Nanobody design against a TrmB family transcriptional regulator

The target was a TrmB family transcriptional regulator from Thermoplasmata, possibly a single domain of it: MKYVPVEDDIKCSDIFHYLLDLNELDMKVYRHLSTDTKRADEIAEKIGKDRSTIHRSLQKLISCGLCKRERHLLDGGGHYYVYTAVPPEIVKKMVKSCIDSWYENMNDALKHFDDEFFSEK

The starting nanobody, numbered sequentially along its chain, was: QVQLQESGGGLVQPGGSLRLSCAASGRTFRIIAGSWFRQAPGKEREFVATAIGNGLFTFYADSVQGRFTVSRDNAKNTVYLQMNSLKPEDTAVYYCAIKDFSGGGLVKTYWGQGTQVTVSS

Here is the predicted structure of the unmutated complex.
């Protein structure tokens, strides 16, 4: 007899993919921000991708409320950007709201089950 | 399939205001996130503002914080960007991005075609 592994656990990366349309690269980029703030070129070097690819991923993460960008001024003029993860408690509340929206959508679809499958007049 | 119609762009003087609209049409879905991005000539597309979790969570780029307000009208499936105190640096094509269900239980990102905003004296 073969047991079925209980690898039915939904991971946070699954939730982000399912509810926020984030891909594997986006999750890789996000993981590098979870420990400290970083510049885009630091992330690009670590992941082995060009800077424009990392920039697009960072912009996507920011639009999902997972990270933020901060401008830092240099003493000699000019500036650079650093990226940091949004605090986990805020992310959890935001993602919970997305889960609730998903649940409501599924329930709305279910309300029409009889009309879709069992309509007779 | 969701189709996006952006409107409200145009030419405005510095210090002026514009309100962008992004109406989703086709099948009515519950919007998970409504976002605005912009792209100036010769520059990379950048994040402007997002409203997530039925509009309860909003995030803004540093450059627009305090001047722009993102909002949603869920009954009309429309996302708005109120832009106040406009500066020449805000000149760009503004794109709407909506995350919504694709009908397969997964969230997909839909993009508008863009609306031009020009801030010039």
């Amino acid at each position: 007899m073969k047991y079925v592994p209980v690898e039915d656990d939904i991971k946070c990366s699954d939730i982000f993919h399912y509810l926020l349309d984030l891909n594997e690269l986006d999750m890789k980029v996000y993981r590098h921000l979870s420990t400290d703030t970083k510049r885009a070129d630091e992330i690009a070097e670590k992941i082995g991708k060009d800077r424009s690819t990392i920039h697009r991923s960072l912009q996507k993460l920011i639009s999902c409320g997972l990270c933020k960008r901060e401008r830092h001024l240099l003493d000699g003029g000019g500036h650079y950007y650093v990226y940091t993860a949004v605090p986990p408690e805020i992310v959890k509340k935001m993602v919970k709201s997305c889960i609730d929206s998903w649940y409501e959508n599924m329930n709305d679809a279910l309300k029409h089950f009889d009309d879709e499958f069992f309509s007779e007049k | 399939q969701v189709q996006l119609q952006e409107s409200g762009g145009g030419l405005v003087q510095p210090g002026g205001s514009l309100r962008l609209s992004c109406a989703a049409s086709g099948r009515t879905f519950r919007i998970i996130a409504g976002s605005w991005f912009r792209q100036a000539p010769g520059k990379e597309r950048e994040f402007v503002a997002t409203a997530i979790g039925n509009g309860l969570f909003t995030f803004y780029a540093d450059s627009v914080q305090g001047r722009f307000t993102v909002s949603r009208d869920n009954a009309k499936n429309t996302v708005y960007l109120q832009m106040n105190s406009l500066k020449p640096e805000d000149t760009a094509v503004y794109y709407c991005a909506i995350k919504d269900f694709s009908g397969g239980g997964l969230v997909k990102t839909y993009w508008g075609q863009g609306t031009q905003v020009t801030v010039s004296s």

All structures and effects on binding described here were computed from predictions of the interface, and none was measured.

Trial 1 changed phenylalanine 57 to isoleucine in the nanobody's CDR2, where the ring had rested on the target's Lys93 and Met94. Predicted affinity decreased sharply, and the starting design remained the parent. The variant could not be placed reliably on the target. With the rest of the interface as it then stood, binding may have depended on the ring's broad contact with that helix.

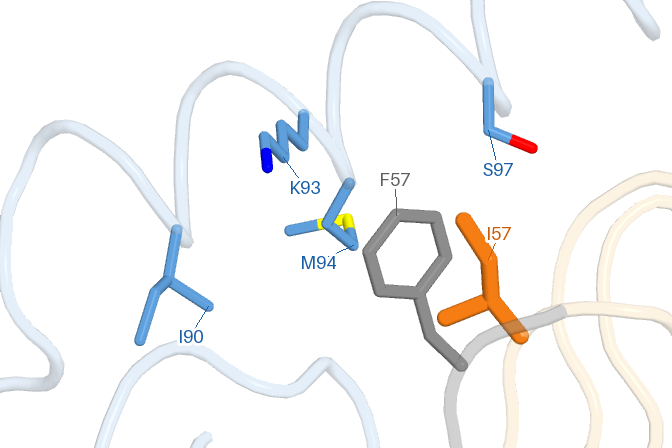
Phenylalanine 57 to isoleucine near target Lys93 and Met94, with the old side chain gray, the new one orange and target residues blue. Throughout, dashed lines are the polar contacts of just the one model drawn; the text counts only contacts that most of the models share.

Trial 2 changed glycine 55 to aspartate, at a CDR2 position with no consistent target contact. Computed binding went up, and the variant became the parent. Asp55 lay against the target's Ser97 and hydrogen-bonded to it through the backbone. Neighboring Asn54 now engaged target Ser97, Ser101 and Glu104, while the nanobody's Gly53 lost its bond to Ser97 and its Arg30 left Ser101. The loop seemed to have settled more closely onto the helix, enough to outweigh the like charge of the target's nearby Asp100.

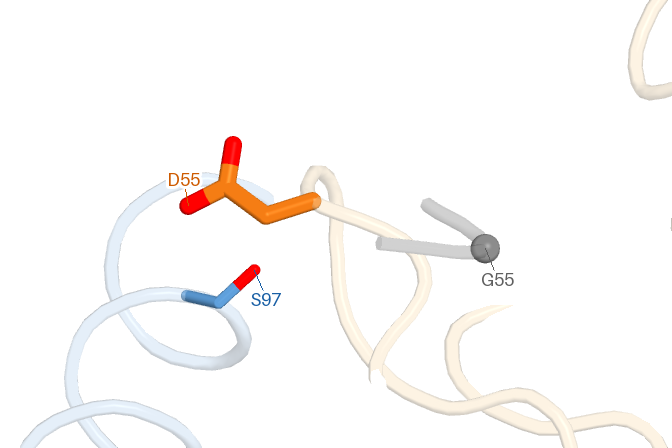
Glycine 55 to aspartate beside target Ser97, with the old binder laid onto the new pose.

Trial 3 replaced phenylalanine 101 with glutamate in CDR3. The phenylalanine had packed against the target's Ser101, Trp102 and Asn105. The variant ranked far worse and was dropped. No dependable binding pose emerged, probably because a charged group that prefers water was a poor substitute for a ring nestled against tryptophan.

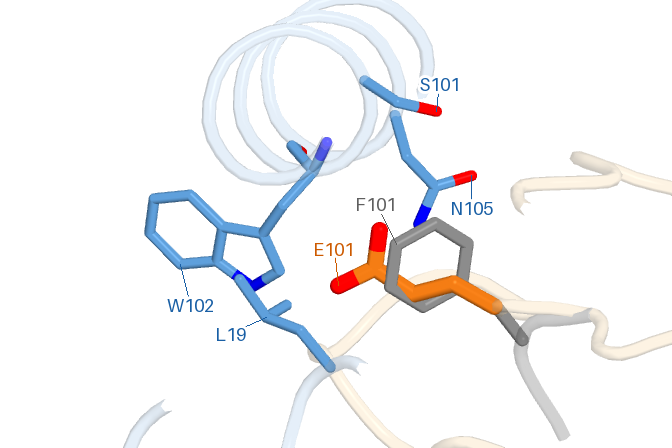
Phenylalanine 101 to glutamate, overlaid near target Leu19, Ser101, Trp102 and Asn105.

In trial 4 the mutation was asparagine 54 to arginine. The asparagine had bonded to the target's Ser97 through its backbone, touched Ser101 and hydrogen-bonded to Glu104. Predicted affinity increased, making this the new parent. Arg54 kept the hold on Ser97, added a backbone bond to Ser101, lay along Asp100 and Glu104, and formed a salt bridge with Glu104. A long, positive side chain appeared well suited to this acidic stretch of helix.

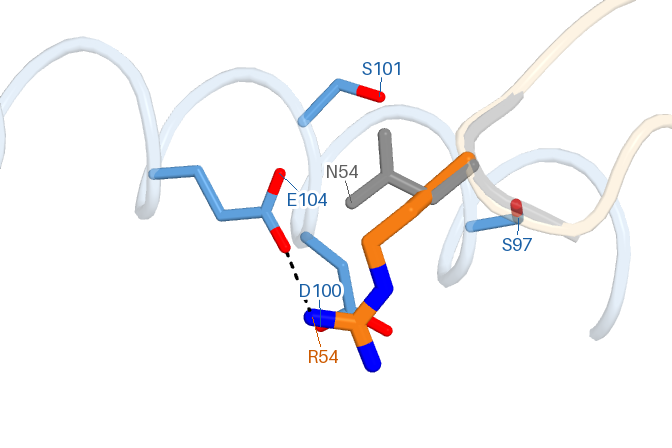
Asparagine 54 to arginine, with target Ser97, Asp100, Ser101 and Glu104.

Trial 5 changed phenylalanine 29 to tyrosine in CDR1, where the ring had made no lasting contact with the target. Computed binding stayed about level, so the parent was kept. Tyr29 reached the target's Asn105, the nanobody's Arg30 gained a salt bridge to Glu104, and its Ile32 traded Ser101 for Leu19. These additions at the rim may have been too exposed to water to contribute much.

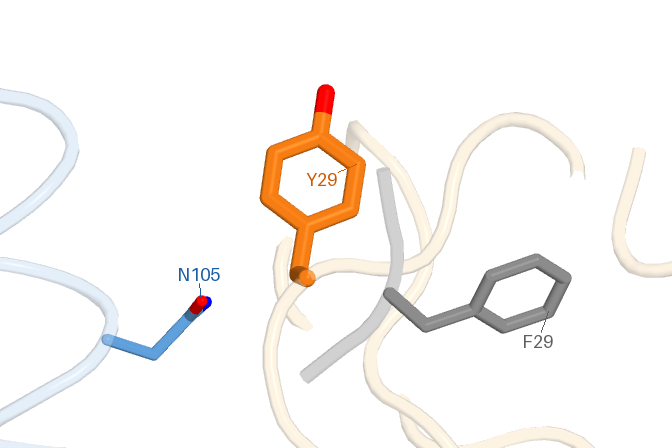
Phenylalanine 29 to tyrosine beside target Asn105.

Trial 6 took valine 107 to alanine. This CDR3 residue had packed on the target's Tyr18 and Leu19 and shared a backbone hydrogen bond with Tyr18. The variant ranked about the same and was not adopted. Alanine gave up the packing on Tyr18 but kept the backbone bond and the Leu19 contact, and the nanobody's Ile32 also reached Leu19. The main chain probably mattered more here than the size of the side chain.

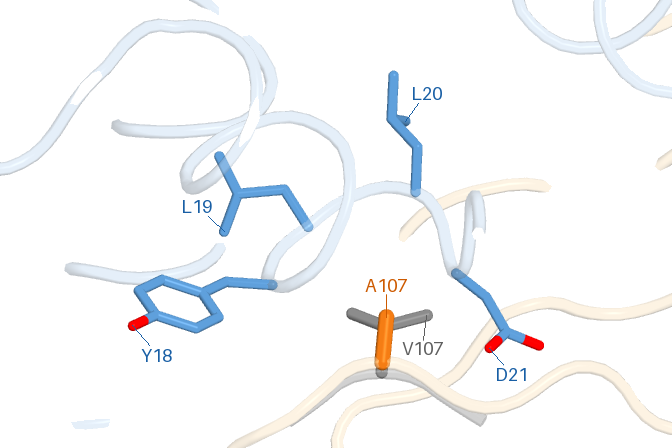
Valine 107 to alanine, with target Tyr18, Leu19, Leu20 and Asp21.

Trial 7 swapped isoleucine 52 for leucine, at a CDR2 position touching the target's Cys64, Met94 and Cys98. Predicted affinity was essentially unchanged, and the parent stood. Leu52 held on to Met94 and Cys98 but lost Cys64. Meanwhile the nanobody's Phe59 picked up target Ser63 and Cys64, and its Leu106 met Met1. This nonpolar patch seemed to accept either aliphatic shape.

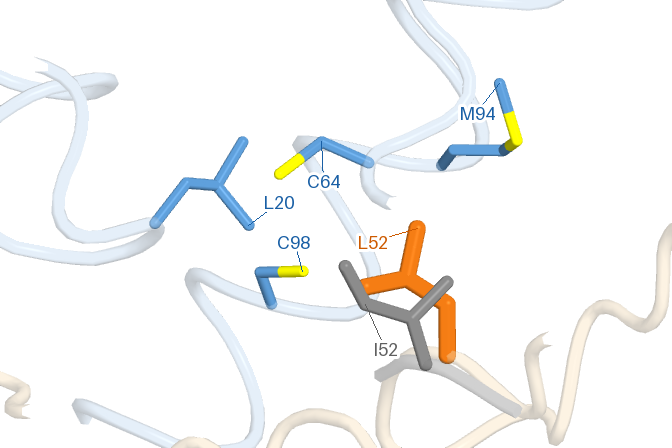
Isoleucine 52 to leucine among target Leu20, Cys64, Met94 and Cys98.

Trial 8 combined aspartate 55 to serine, phenylalanine 57 to isoleucine and lysine 99 to leucine. On the target, Asp55 had engaged Ser97, Phe57 had covered Lys93, Met94 and Ser97, and Lys99 had touched Leu20 and hydrogen-bonded to its backbone. The combination came out far behind in the prediction and was discarded. It had no reliable pose to inspect. Leucine could not have supplied lysine's side-chain hydrogen bond, but the loss could not be assigned to any one mutation.

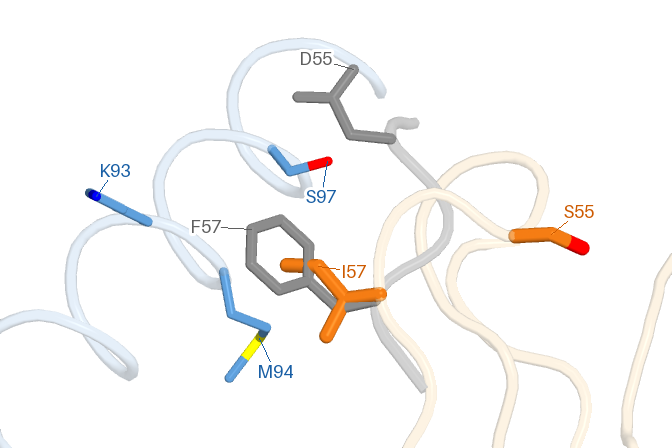
Phenylalanine 57 to isoleucine and aspartate 55 to serine, overlaid near target Lys93, Met94 and Ser97.

Trial 9 changed glycine 53 to tyrosine, phenylalanine 57 to methionine and phenylalanine 59 to asparagine. Gly53 had grazed the target's Ser97, Cys98 and Ser101, Phe57 had lain on Lys93, Met94 and Ser97, and Phe59 had packed on Gly65 and Met94. Computed binding went down steeply, leaving the parent in place. Tyr53 found no steady partner, Met57 kept Lys93 and Met94, and Asn59 only brushed Ile62. The nanobody's Arg54 also lost its backbone bonds to Ser97, and its Ile32 left Cys98. Together the mutations appeared to unseat CDR2, though their separate shares were unknown.

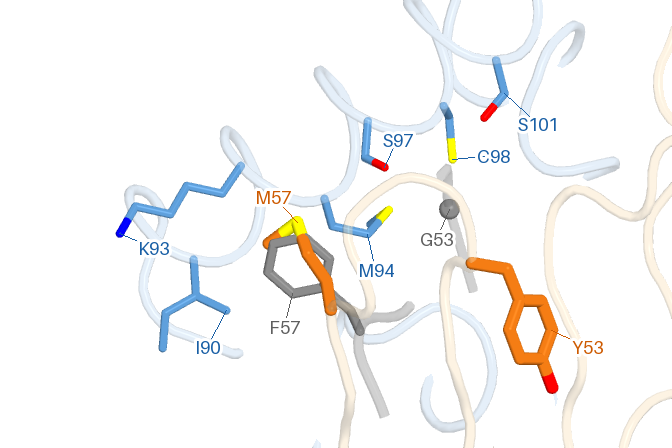
Phenylalanine 57 to methionine and glycine 53 to tyrosine, with target Lys93, Met94, Ser97, Cys98 and Ser101.

Trial 10 changed leucine 106 to asparagine in CDR3, where the leucine had leaned on the target's Tyr18. The variant came out even in the prediction and was not carried forward. Asn106 touched target Met1 instead, which suggested that this side chain's packing on Tyr18 was dispensable.

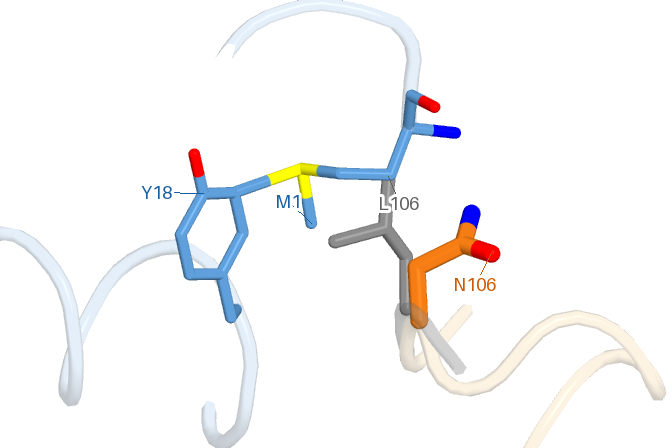
Leucine 106 to asparagine near target Met1 and Tyr18.

Trial 11 took arginine 54 to glycine. Besides its backbone bonds to the target's Ser97 and Ser101, the arginine had packed on Asp100 and formed a salt bridge with Glu104. Predicted affinity decreased, so Arg54 stayed. Glycine still bonded to both serines but lost the acidic residues, and the nanobody's Ile32, Arg45 and Ile52 shed contacts too. The side chain's reach and charge had probably added something that the backbone alone could not.

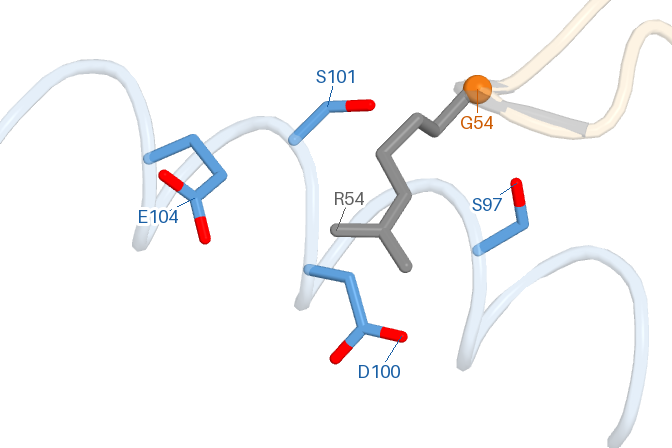
Arginine 54 to glycine, with target Ser97, Asp100, Ser101 and Glu104.

In trial 12 the mutation was glycine 53 to leucine, at the position that had skimmed the target's Ser97, Cys98 and Ser101. The variant ranked worse and was set aside. Leu53 packed on Ser97 and Cys98, and the nanobody's Gly105 gained a backbone bond to Trp102. However, its Ile32 and Ile52 both lost Cys98, and Ile32 lost Ser101 as well. The extra bulk likely crowded these neighbors off the helix.

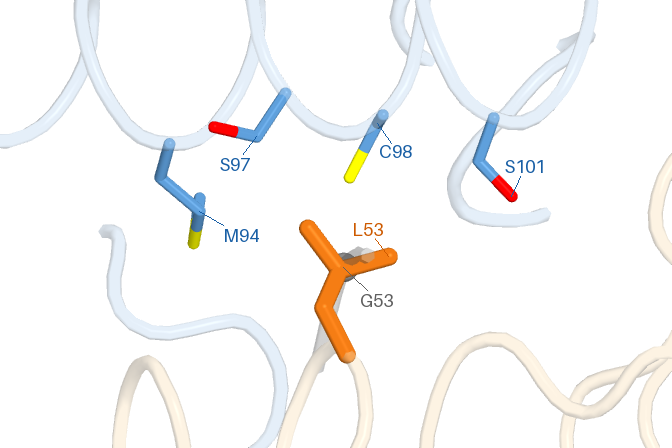
Glycine 53 to leucine near target Met94, Ser97, Cys98 and Ser101.

Trial 13 returned aspartate 55 to glycine, now with Arg54 beside it. The aspartate had packed on the target's Ser97 and made a backbone bond to it, close to Asp100. Computed binding fell a long way, and the parent was retained. Gly55 had no stable contact. The nanobody's Gly53 regained its bond to Ser97 and its Arg30 touched Glu104, but Ile32, Arg45 and Ile52 lost contacts with Ser101, His55 and Cys98, respectively. As in trial 2, aspartate seemed to seat the loop better than flexible glycine did.

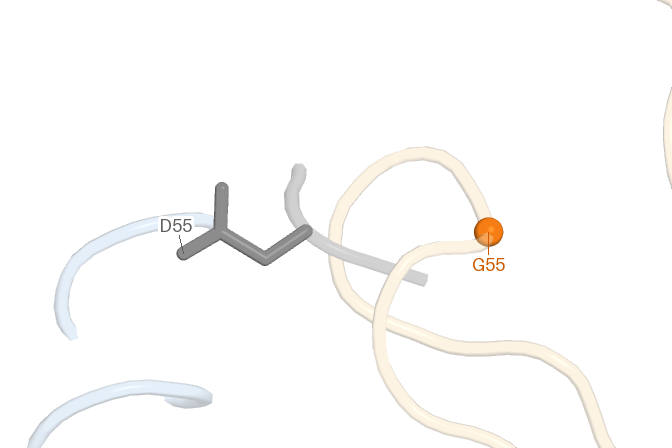
Aspartate 55 to glycine, with the old binder laid onto the new pose and no target residue near enough to draw.

Trial 14 exchanged arginine 54 for lysine. The arginine had bonded to the target's Ser97 and Ser101 and stretched along Asp100 to pair with Glu104. Predicted affinity held about steady, and the parent kept its arginine. Lys54 reproduced all of these contacts, including the salt bridge, implying that length and positive charge counted for more than the particular end group.

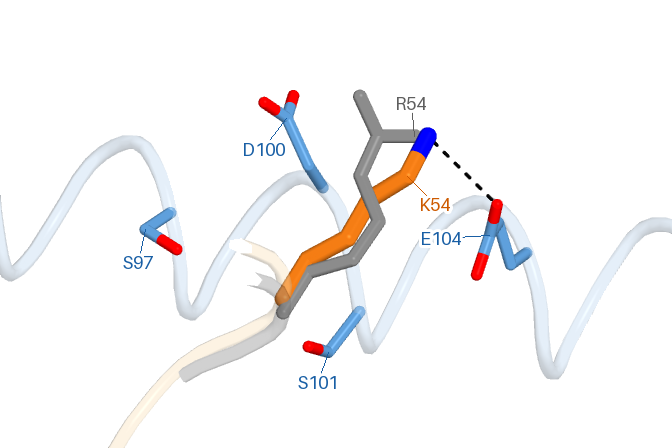
Arginine 54 to lysine, with target Ser97, Asp100, Ser101 and Glu104.

Trial 15 combined isoleucine 32 to valine, phenylalanine 57 to isoleucine and leucine 106 to proline. On the target, Ile32 had touched Cys98 and Ser101, Phe57 had covered Lys93, Met94 and Ser97, and Leu106 had rested on Tyr18. The combination came out ahead in the prediction and became the parent. Val32 kept Cys98, Ile57 kept Met94 and Pro106 kept Tyr18. The nanobody's Asp55 added a side-chain hydrogen bond to Ser97, its Phe59 moved from Met94 to Ser63 and Cys64, and its Thr50 stopped packing on Ser63. Smaller side chains may have let the loops settle, and proline may have stiffened CDR3, but no mutation could be credited alone. The contacts did not explain why Ile57 was accommodated here and not in trial 1, although its surroundings had changed.

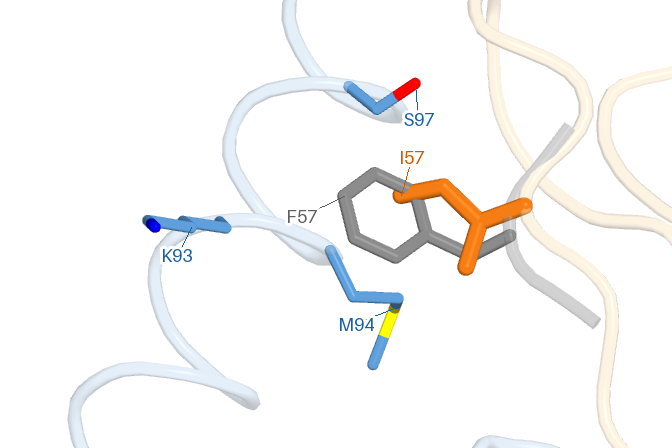
Phenylalanine 57 to isoleucine beside target Lys93, Met94 and Ser97.

The trial 15 design was the best overall. It carried Val32, Arg54, Asp55, Ile57 and Pro106, had a confidently predicted interface and ranked far better than the start. Its sequence was: QVQLQESGGGLVQPGGSLRLSCAASGRTFRIVAGSWFRQAPGKEREFVATAIGRDLITFYADSVQGRFTVSRDNAKNTVYLQMNSLKPEDTAVYYCAIKDFSGGGPVKTYWGQGTQVTVSS

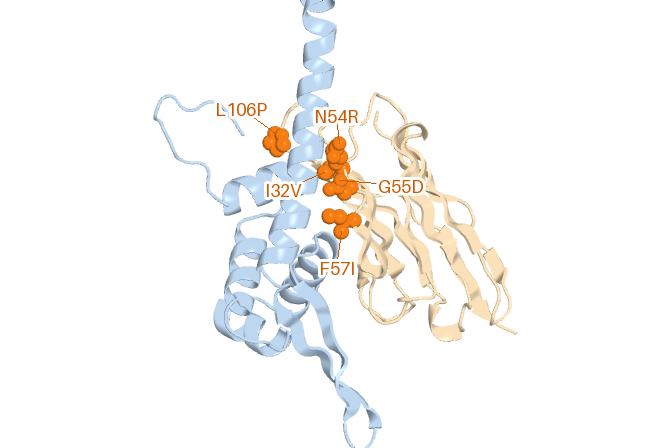
The whole final complex, with the target pale blue, the nanobody pale orange and the side chains that differ from the start as orange spheres.

Overall, the predictions favored a CDR2 seated closely on the target helix running from Met94 to Glu104. That meant a long, positive residue at nanobody position 54 facing Glu104, aspartate at 55 against Ser97, glycine at 53, and aliphatic side chains at 32 and 52 on Cys98. Position 57 offered a nonpolar contact to Met94, with isoleucine succeeding only alongside other mutations. In CDR3 the predictions favored phenylalanine at 101 against target Trp102, while positions 106 and 107 tolerated other side chains, with the backbone of 107 bonded to Tyr18.

The rest of the modelled interface was never varied in isolation. The nanobody's Phe37, Phe47 and Phe59 covered the target around Ser63, its Arg30, Glu44 and Glu46 paired with Asp108, Arg51 and Arg69, and its Lys99 and Thr109 bonded to Leu20 and Asp21. The predictions argued against bulk at nanobody position 53, glycine at 54 or 55, glutamate at 101, and giving up the ring at 57 on its own in the starting design.